User: How does an antibody grip a site that mixes acidic loops and a tryptophan with helices bearing leucines, a methionine and arginines? It has to cover nonpolar surface without leaving charges stranded. The target is a STAS domain-containing protein from Streptomyces.

Target: MTLQLPDGFRLKTVPTEAGDLCVRVIGDLDWDTADELTKVARGHLESGTPSRALRLDFTDLATCDSTGLAALLMIHRCAVATGRRLYLDHMPDRLVRLLELTGTLAHLTGAEEGAGRGTEER

Starting Fv: VH: EVQLVESGGGLVQPGGSLRLSCAASGFTFSDDNMNWVRQAPGKGLEWVSYISSSGSKIYYADSVKGRFTISRDNAKNSLYLQMNSLRAEDTAVYYCARLGLTFDPSDDDLENSYWGQGTLVTVSS VL: DIVMTQSPLSLPVTPGEPASISCRSSQSYENPYGYLLVDWYLQKPGQSPQLLIYLGLLRASGVPDRFSGSGSGTDFTLKISRVEAEDVGVYYCMQETKPITFGQGTRLEIK

Predicted starting complex, target first:
Amino acid sequence: MTLQLPDGFRLKTVPTEAGDLCVRVIGDLDWDTADELTKVARGHLESGTPSRALRLDFTDLATCDSTGLAALLMIHRCAVATGRRLYLDHMPDRLVRLLELTGTLAHLTGAEEGAGRGTEER
Amino acid sequence: EVQLVESGGGLVQPGGSLRLSCAASGFTFSDDNMNWVRQAPGKGLEWVSYISSSGSKIYYADSVKGRFTISRDNAKNSLYLQMNSLRAEDTAVYYCARLGLTFDPSDDDLENSYWGQGTLVTVSS
Amino acid sequence: DIVMTQSPLSLPVTPGEPASISCRSSQSYENPYGYLLVDWYLQKPGQSPQLLIYLGLLRASGVPDRFSGSGSGTDFTLKISRVEAEDVGVYYCMQETKPITFGQGTRLEIK
Repeated sequence: MTLQLPDGFRLKTVPTEAGDLCVRVIGDLDWDTADELTKVARGHLESGTPSRALRLDFTDLATCDSTGLAALLMIHRCAVATGRRLYLDHMPDRLVRLLELTGTLAHLTGAEEGAGRGTEER
Repeated sequence: EVQLVESGGGLVQPGGSLRLSCAASGFTFSDDNMNWVRQAPGKGLEWVSYISSSGSKIYYADSVKGRFTISRDNAKNSLYLQMNSLRAEDTAVYYCARLGLTFDPSDDDLENSYWGQGTLVTVSS
Repeated sequence: DIVMTQSPLSLPVTPGEPASISCRSSQSYENPYGYLLVDWYLQKPGQSPQLLIYLGLLRASGVPDRFSGSGSGTDFTLKISRVEAEDVGVYYCMQETKPITFGQGTRLEIK
């Protein structure tokens, strides 16, 4: 019998029907784990894969601290640099509040001026 | 009101052991990563150890690895530091602390950092 | 380990005047948003440290707007626009990467 650890960090990567790549972030996004997410995301964005966008799915996100925020900003920078779209799906309310407090929500979600196409809303 | 109350400090001979406790109240202790930070008399702050909210991730400063053990009991809202093989350079006030930003569903708690009053550990012959 | 070096170590200030405290990391962060990983603490005489600035630039609850933080690369700064008597104490920068490290402290005193 295998016991599940309560705060195990995992990344589950699947393609979507639209050809986007979805990375499900499970557990704590903090100073111990932020580098792994950045590495996986950058690898997908920089590899020249046929996927059109990268989706980060936060349905099972437990916590996010300042190192997690720095990682999300770096991933977004990489997406812009590679000409790919980044989507932050299913953000829990506490992550949205962190992004609002730091003034990064519009930047990370593409809700800024000039992004008036039908982006997915939160 | 948030409180962190350390206890267990005292005078001990080199090579001895002490166990520090920290009682937490006024917040959801089980949601927070916790730290021990020490301050030698007249000196600056030095991080000692970290434990994640569930207790599954634990880190130590190099100066204490192998001698100190951090633990927590979320049912009792308590943080612990077992200190073995104590040395004169371990003499300090030891603080239990919540450092850095973590999630809190309350708007007031996103930027919170909490420190206890500290407990003095003196290692001297 | 990242060493945080503060300057000056002792800072006598006349009340009403500005003050500036520098903190320099021994390494640049690879992530250009690494300034979000620097916090500032104040330890008033006889008290435990208290958070002053987090995410490099945001004031903690109850901290007056005369305090501000900034930084980039290896250089981080805490500014006090008008020093008051209640600002006396030791200021520490802290960086949040592994392992967590503090600067050596800057003692602010009233002349």

Advisor: Every structure and binding effect here is computed, not measured, with outcomes judged from how a predicted interface scores. HC and LC mark the binder's heavy and light chains, each numbered sequentially rather than by an antibody scheme.

The starting design is the first baseline. HC Y50, HC Y59, LC K98 and LC I100 surround target W31, while HC K57 and LC K98 form salt bridges with target D32. The third HC loop reaches target R94, L98 and L101, and the first LC loop lies along the target helix from S66 to R77.

User: What does HC Y59F + LC K98L do?

Advisor: Predicted binding is about the same, so the baseline stays. Removing the tyrosine hydroxyl costs a hydrogen bond to target D32, and replacing the lysine costs a salt bridge to it. Both new side chains still rest against target W31, which suggests that this packing matters more here than those polar links.

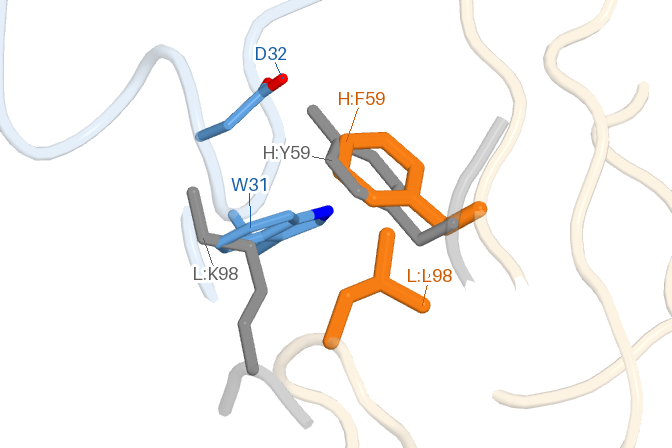
HC Y59F + LC K98L beside target W31 and D32, with old side chains gray, new ones orange and target residues blue. Dashes in these pictures mark polar contacts in a single prediction; the text follows the consensus of the predictions, so the two can differ.

User: And HC F103L?

Advisor: It scores level with the baseline and is not kept. Phenylalanine lies against target T63, C64, R94 and L95, whereas leucine meets target R97 and L98. The smaller side chain seems to trade one patch for a comparable one.

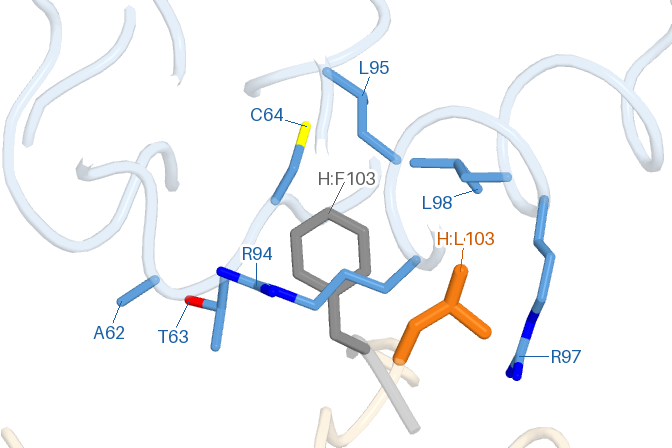
HC F103L among target T63, C64, R94, L95, R97 and L98.

User: What about HC S56Y + HC K57W?

Advisor: This variant is a poorer predicted binder and is dropped. In the baseline, HC S56 hydrogen-bonds to target D7, and HC K57 pairs with target D30 and D32. The variant cannot be placed reliably, so its contacts are unknown. Bulky, uncharged rings plausibly suit this acidic patch badly, but neither substitution is tested alone.

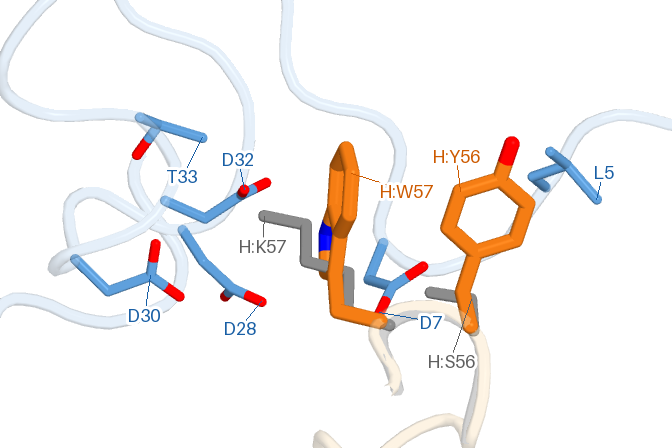
HC S56Y + HC K57W, overlaid on the baseline pose near target D7, D30 and D32.

User: How does LC P32L + LC L37V fare?

Advisor: Predicted binding is weaker, and the baseline holds. LC P32 originally touches target M74 and R77, and LC L37 touches target S66 and T67. Losing proline may loosen the loop, and valine may not reach as far as leucine, though without a dependable pose both ideas are conjecture.

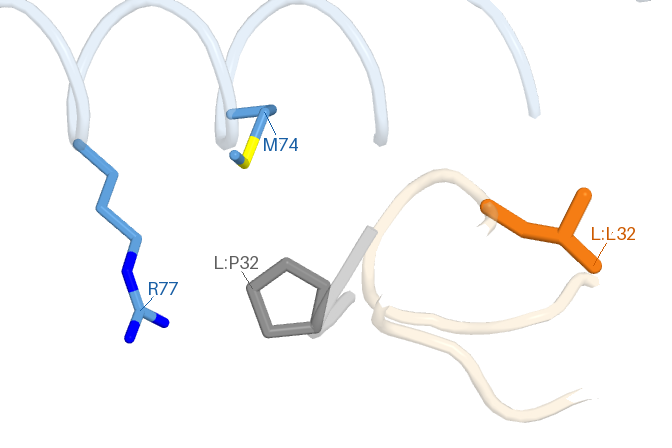
LC P32L, overlaid on the baseline pose beside target M74 and R77.

User: What happens with HC T102G?

Advisor: It is computed to be neutral and is left behind. Neither threonine nor glycine makes a persistent target contact here, so there is apparently little to lose.

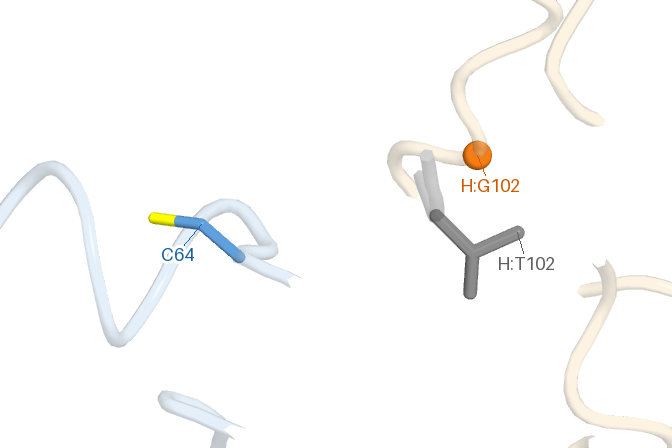
HC T102G near target C64.

User: And HC L101R?

Advisor: Predicted binding hardly moves, so leucine stays. Its packing against target L98 gives way to an arginine that only grazes target C64, D65 and S66, without a salt bridge. Elsewhere, HC Y50 gains a hydrogen bond to target W31, which may offset the loss.

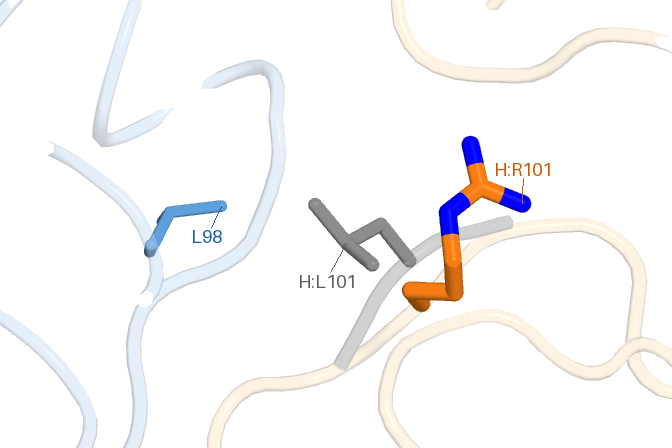
HC L101R beside target L98.

User: What does HC L110R change?

Advisor: The variant scores about even with the baseline and is not adopted. Leucine sits against target L101, while arginine merely brushes target R97. HC F103 shifts from target C64, R94 and L95 to L98, and HC P105 picks up target R94. The loop appears to rearrange with no net benefit.

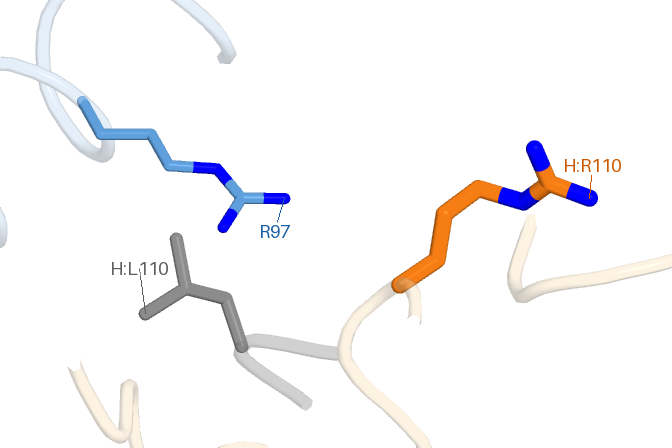
HC L110R near target R97, with the old binder overlaid on the new pose.

User: How about LC Y33R + LC L55M + LC L58F?

Advisor: The combination is computed to be unfavorable and is discarded. In the baseline, LC Y33 covers target A70 and L73, LC L55 meets target S66, and LC L58 skims target L101 and T102. Putting a charge on the nonpolar helix face could be costly, but the new pose is too uncertain to confirm that, and any of the substitutions could be responsible.

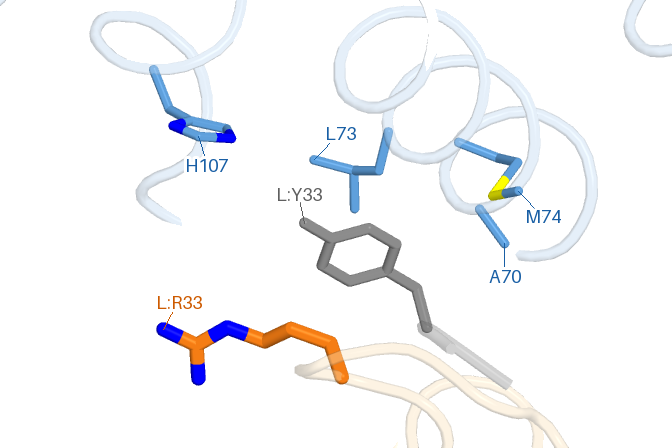
LC Y33R, overlaid on the baseline pose near target A70, L73 and M74.

User: What comes of HC S53K + LC T97G?

Advisor: Predicted binding is stronger, and this becomes the baseline. HC S53 has no lasting contact, but the longer, positive lysine forms a salt bridge with target D28. LC T97 only grazes target W31, whereas glycine hydrogen-bonds to it through the backbone, as LC E96 now does too.

Target D30 loses its salt bridge with HC K57 and gains a hydrogen bond from HC N33, while LC N31 and LC P32 lose some helix packing. The new charge pair and a closer backbone approach may both help, but their shares cannot be separated.

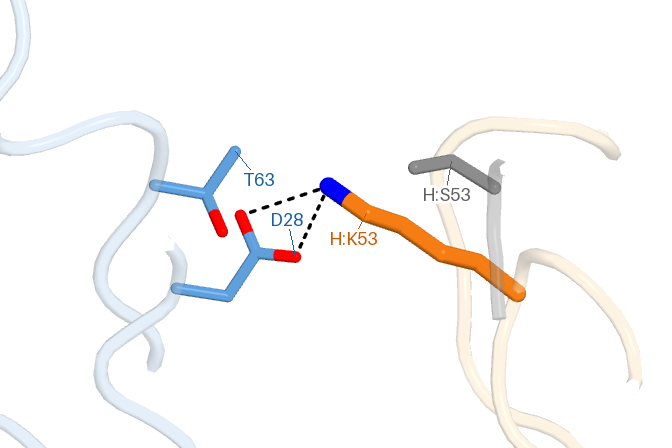
HC S53K beside target D28 and T63.

User: And HC D108N?

Advisor: It scores above the baseline and is carried forward. Both residues make a backbone hydrogen bond to target R97, but asparagine also packs against that arginine. Charge alone would argue for aspartate, so a possible explanation is that the neutral amide sheds water more cheaply and can settle closer.

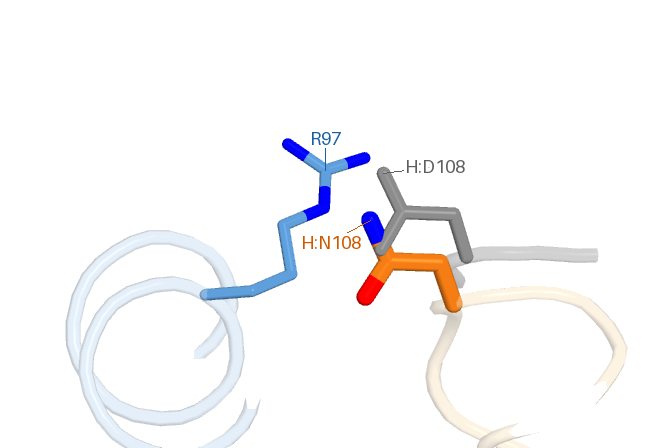
HC D108N beside target R97.

User: What about HC K57R + HC F103L + HC D107K?

Advisor: This is a better predicted binder, and all three substitutions enter the baseline. HC R57 keeps the salt bridge to target D32 but loses lysine's contact with target D7. HC L103 holds target R94 and R97, giving up the contact that phenylalanine now has with target L101. HC position 107 has no stable contact before or after.

Elsewhere, HC T102 gains packing on target D65, and HC Y59 loses its hydrogen bond to target D32. These contacts do not clearly explain the gain. HC F103L alone is neutral in the starting design, which hints at the other substitutions or the changed background.

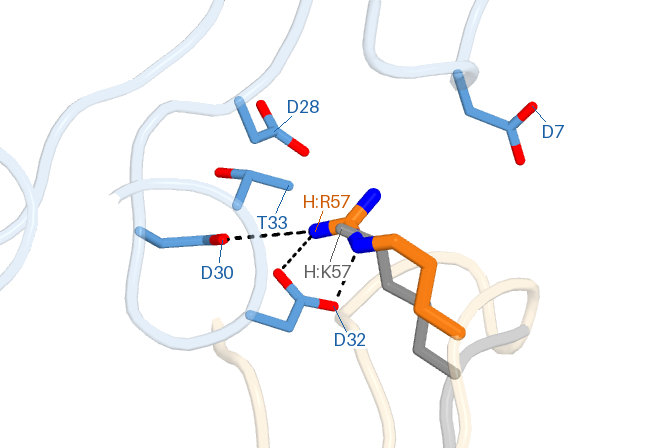
HC K57R among target D7, D28, D30 and D32.

User: What does LC N31D do?

Advisor: Predicted binding is essentially unchanged, so asparagine remains. In this baseline it has no consistent target contact, and aspartate only brushes target M74. HC K53 adds packing against target D28, to no evident effect.

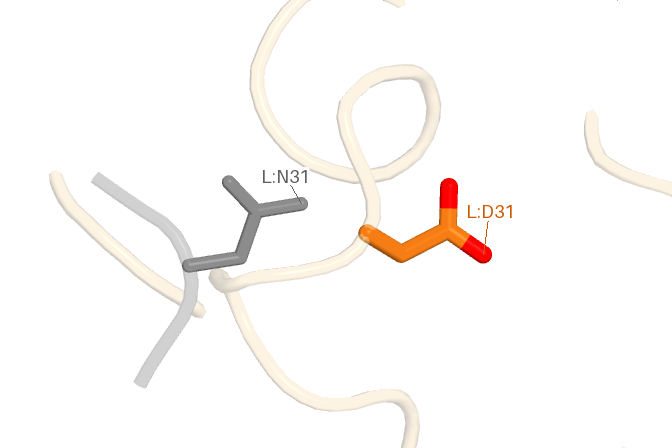
LC N31D, with the old binder overlaid on the new pose and no target residue near enough to draw.

User: And HC Y59T + LC L58H?

Advisor: The variant scores far below the baseline and is rejected. HC Y59 spans target W31 and D32, but threonine reaches only W31. LC position 58 makes glancing contact with target T102 either way. Packing also disappears between HC T102 and target D65, LC Y54 and target T102, and LC L55 and target L73.

Since phenylalanine is tolerated at HC position 59 in an earlier variant, the ring may help seat the wider interface. The histidine could also contribute to the drop.

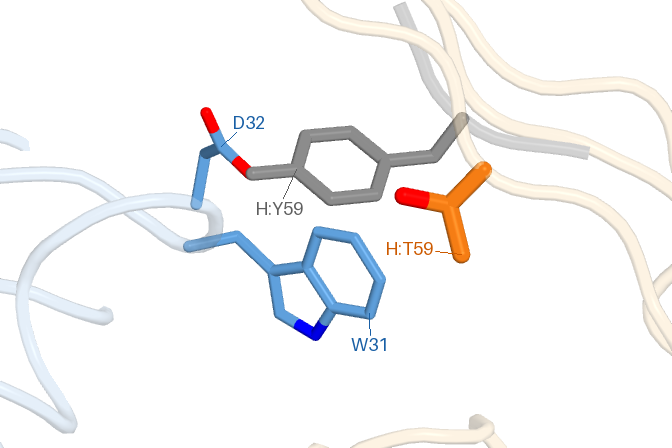
HC Y59T beside target W31 and D32.

User: How does HC S52N + HC L103E turn out?

Advisor: It is computed to be favorable and becomes the baseline. Glutamate retains leucine's packing on target R94 and R97, and adds a salt bridge and a backbone hydrogen bond to R94. HC position 52 just grazes target D32 as either residue. HC T102 gains a hydrogen bond to the backbone of target C64, while HC S54 loses its bond to target D7 and HC N108 loses its backbone bond and packing with target R97.

Glutamate's fit with the arginines is the likelier cause, although no variant isolates it.

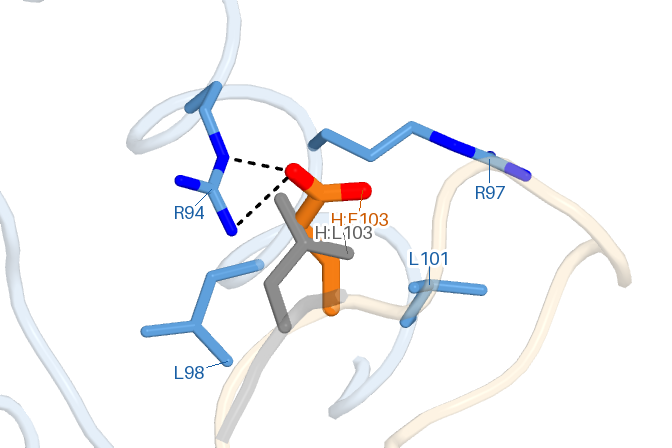
HC L103E among target R94, R97, L98 and L101.

User: Which design is best overall?

Advisor: That latest baseline, a far better predicted binder than the start, with a confidently modelled interface. It carries HC S52N + HC S53K + HC K57R + HC F103E + HC D107K + HC D108N + LC T97G.

Final design: VH: EVQLVESGGGLVQPGGSLRLSCAASGFTFSDDNMNWVRQAPGKGLEWVSYINKSGSRIYYADSVKGRFTISRDNAKNSLYLQMNSLRAEDTAVYYCARLGLTEDPSKNDLENSYWGQGTLVTVSS VL: DIVMTQSPLSLPVTPGEPASISCRSSQSYENPYGYLLVDWYLQKPGQSPQLLIYLGLLRASGVPDRFSGSGSGTDFTLKISRVEAEDVGVYYCMQEGKPITFGQGTRLEIK

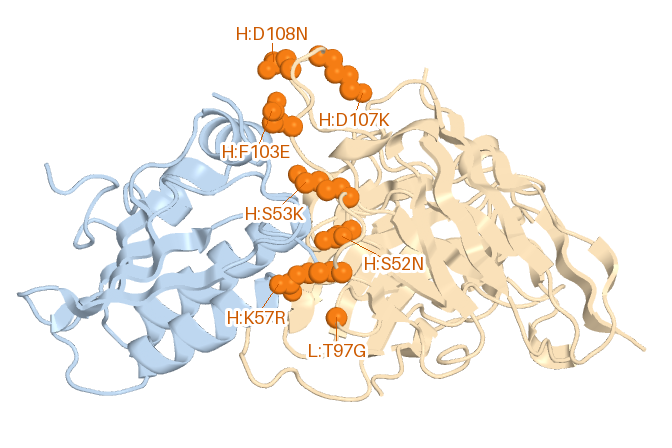
The whole final complex, with the target pale blue, the binder pale orange and side chains that differ from the start as orange spheres.

User: So what does this target want from a binder?

Advisor: The predictions favor enclosing target W31 with aromatic HC W47, Y50 and Y59, supported by LC K98 and I100 and the backbone of LC E96 and G97. For the acidic patch they favor hydrogen-bond donors and long positive side chains: in the final model, HC N33 meets target D30, HC K53 pairs with target D28, HC R57 with target E36, and LC K98 with target D35.

At the target's arginines, they favor glutamate at HC position 103 for R94 and a neutral amide at HC position 108, which hydrogen-bonds to R97 in the final model. The target helix from L69 to C78 takes leucines and tyrosines, namely LC Y33, Y35, L36, L37 and L55.

The cautions come from combined substitutions, so they are tentative. The predictions favor avoiding bulky aromatics at HC positions 56 and 57, loss of the ring at HC position 59, and disruption of the LC residues covering that helix. Arginines that find no acidic partner, as at HC positions 101 and 110, bring no predicted gain.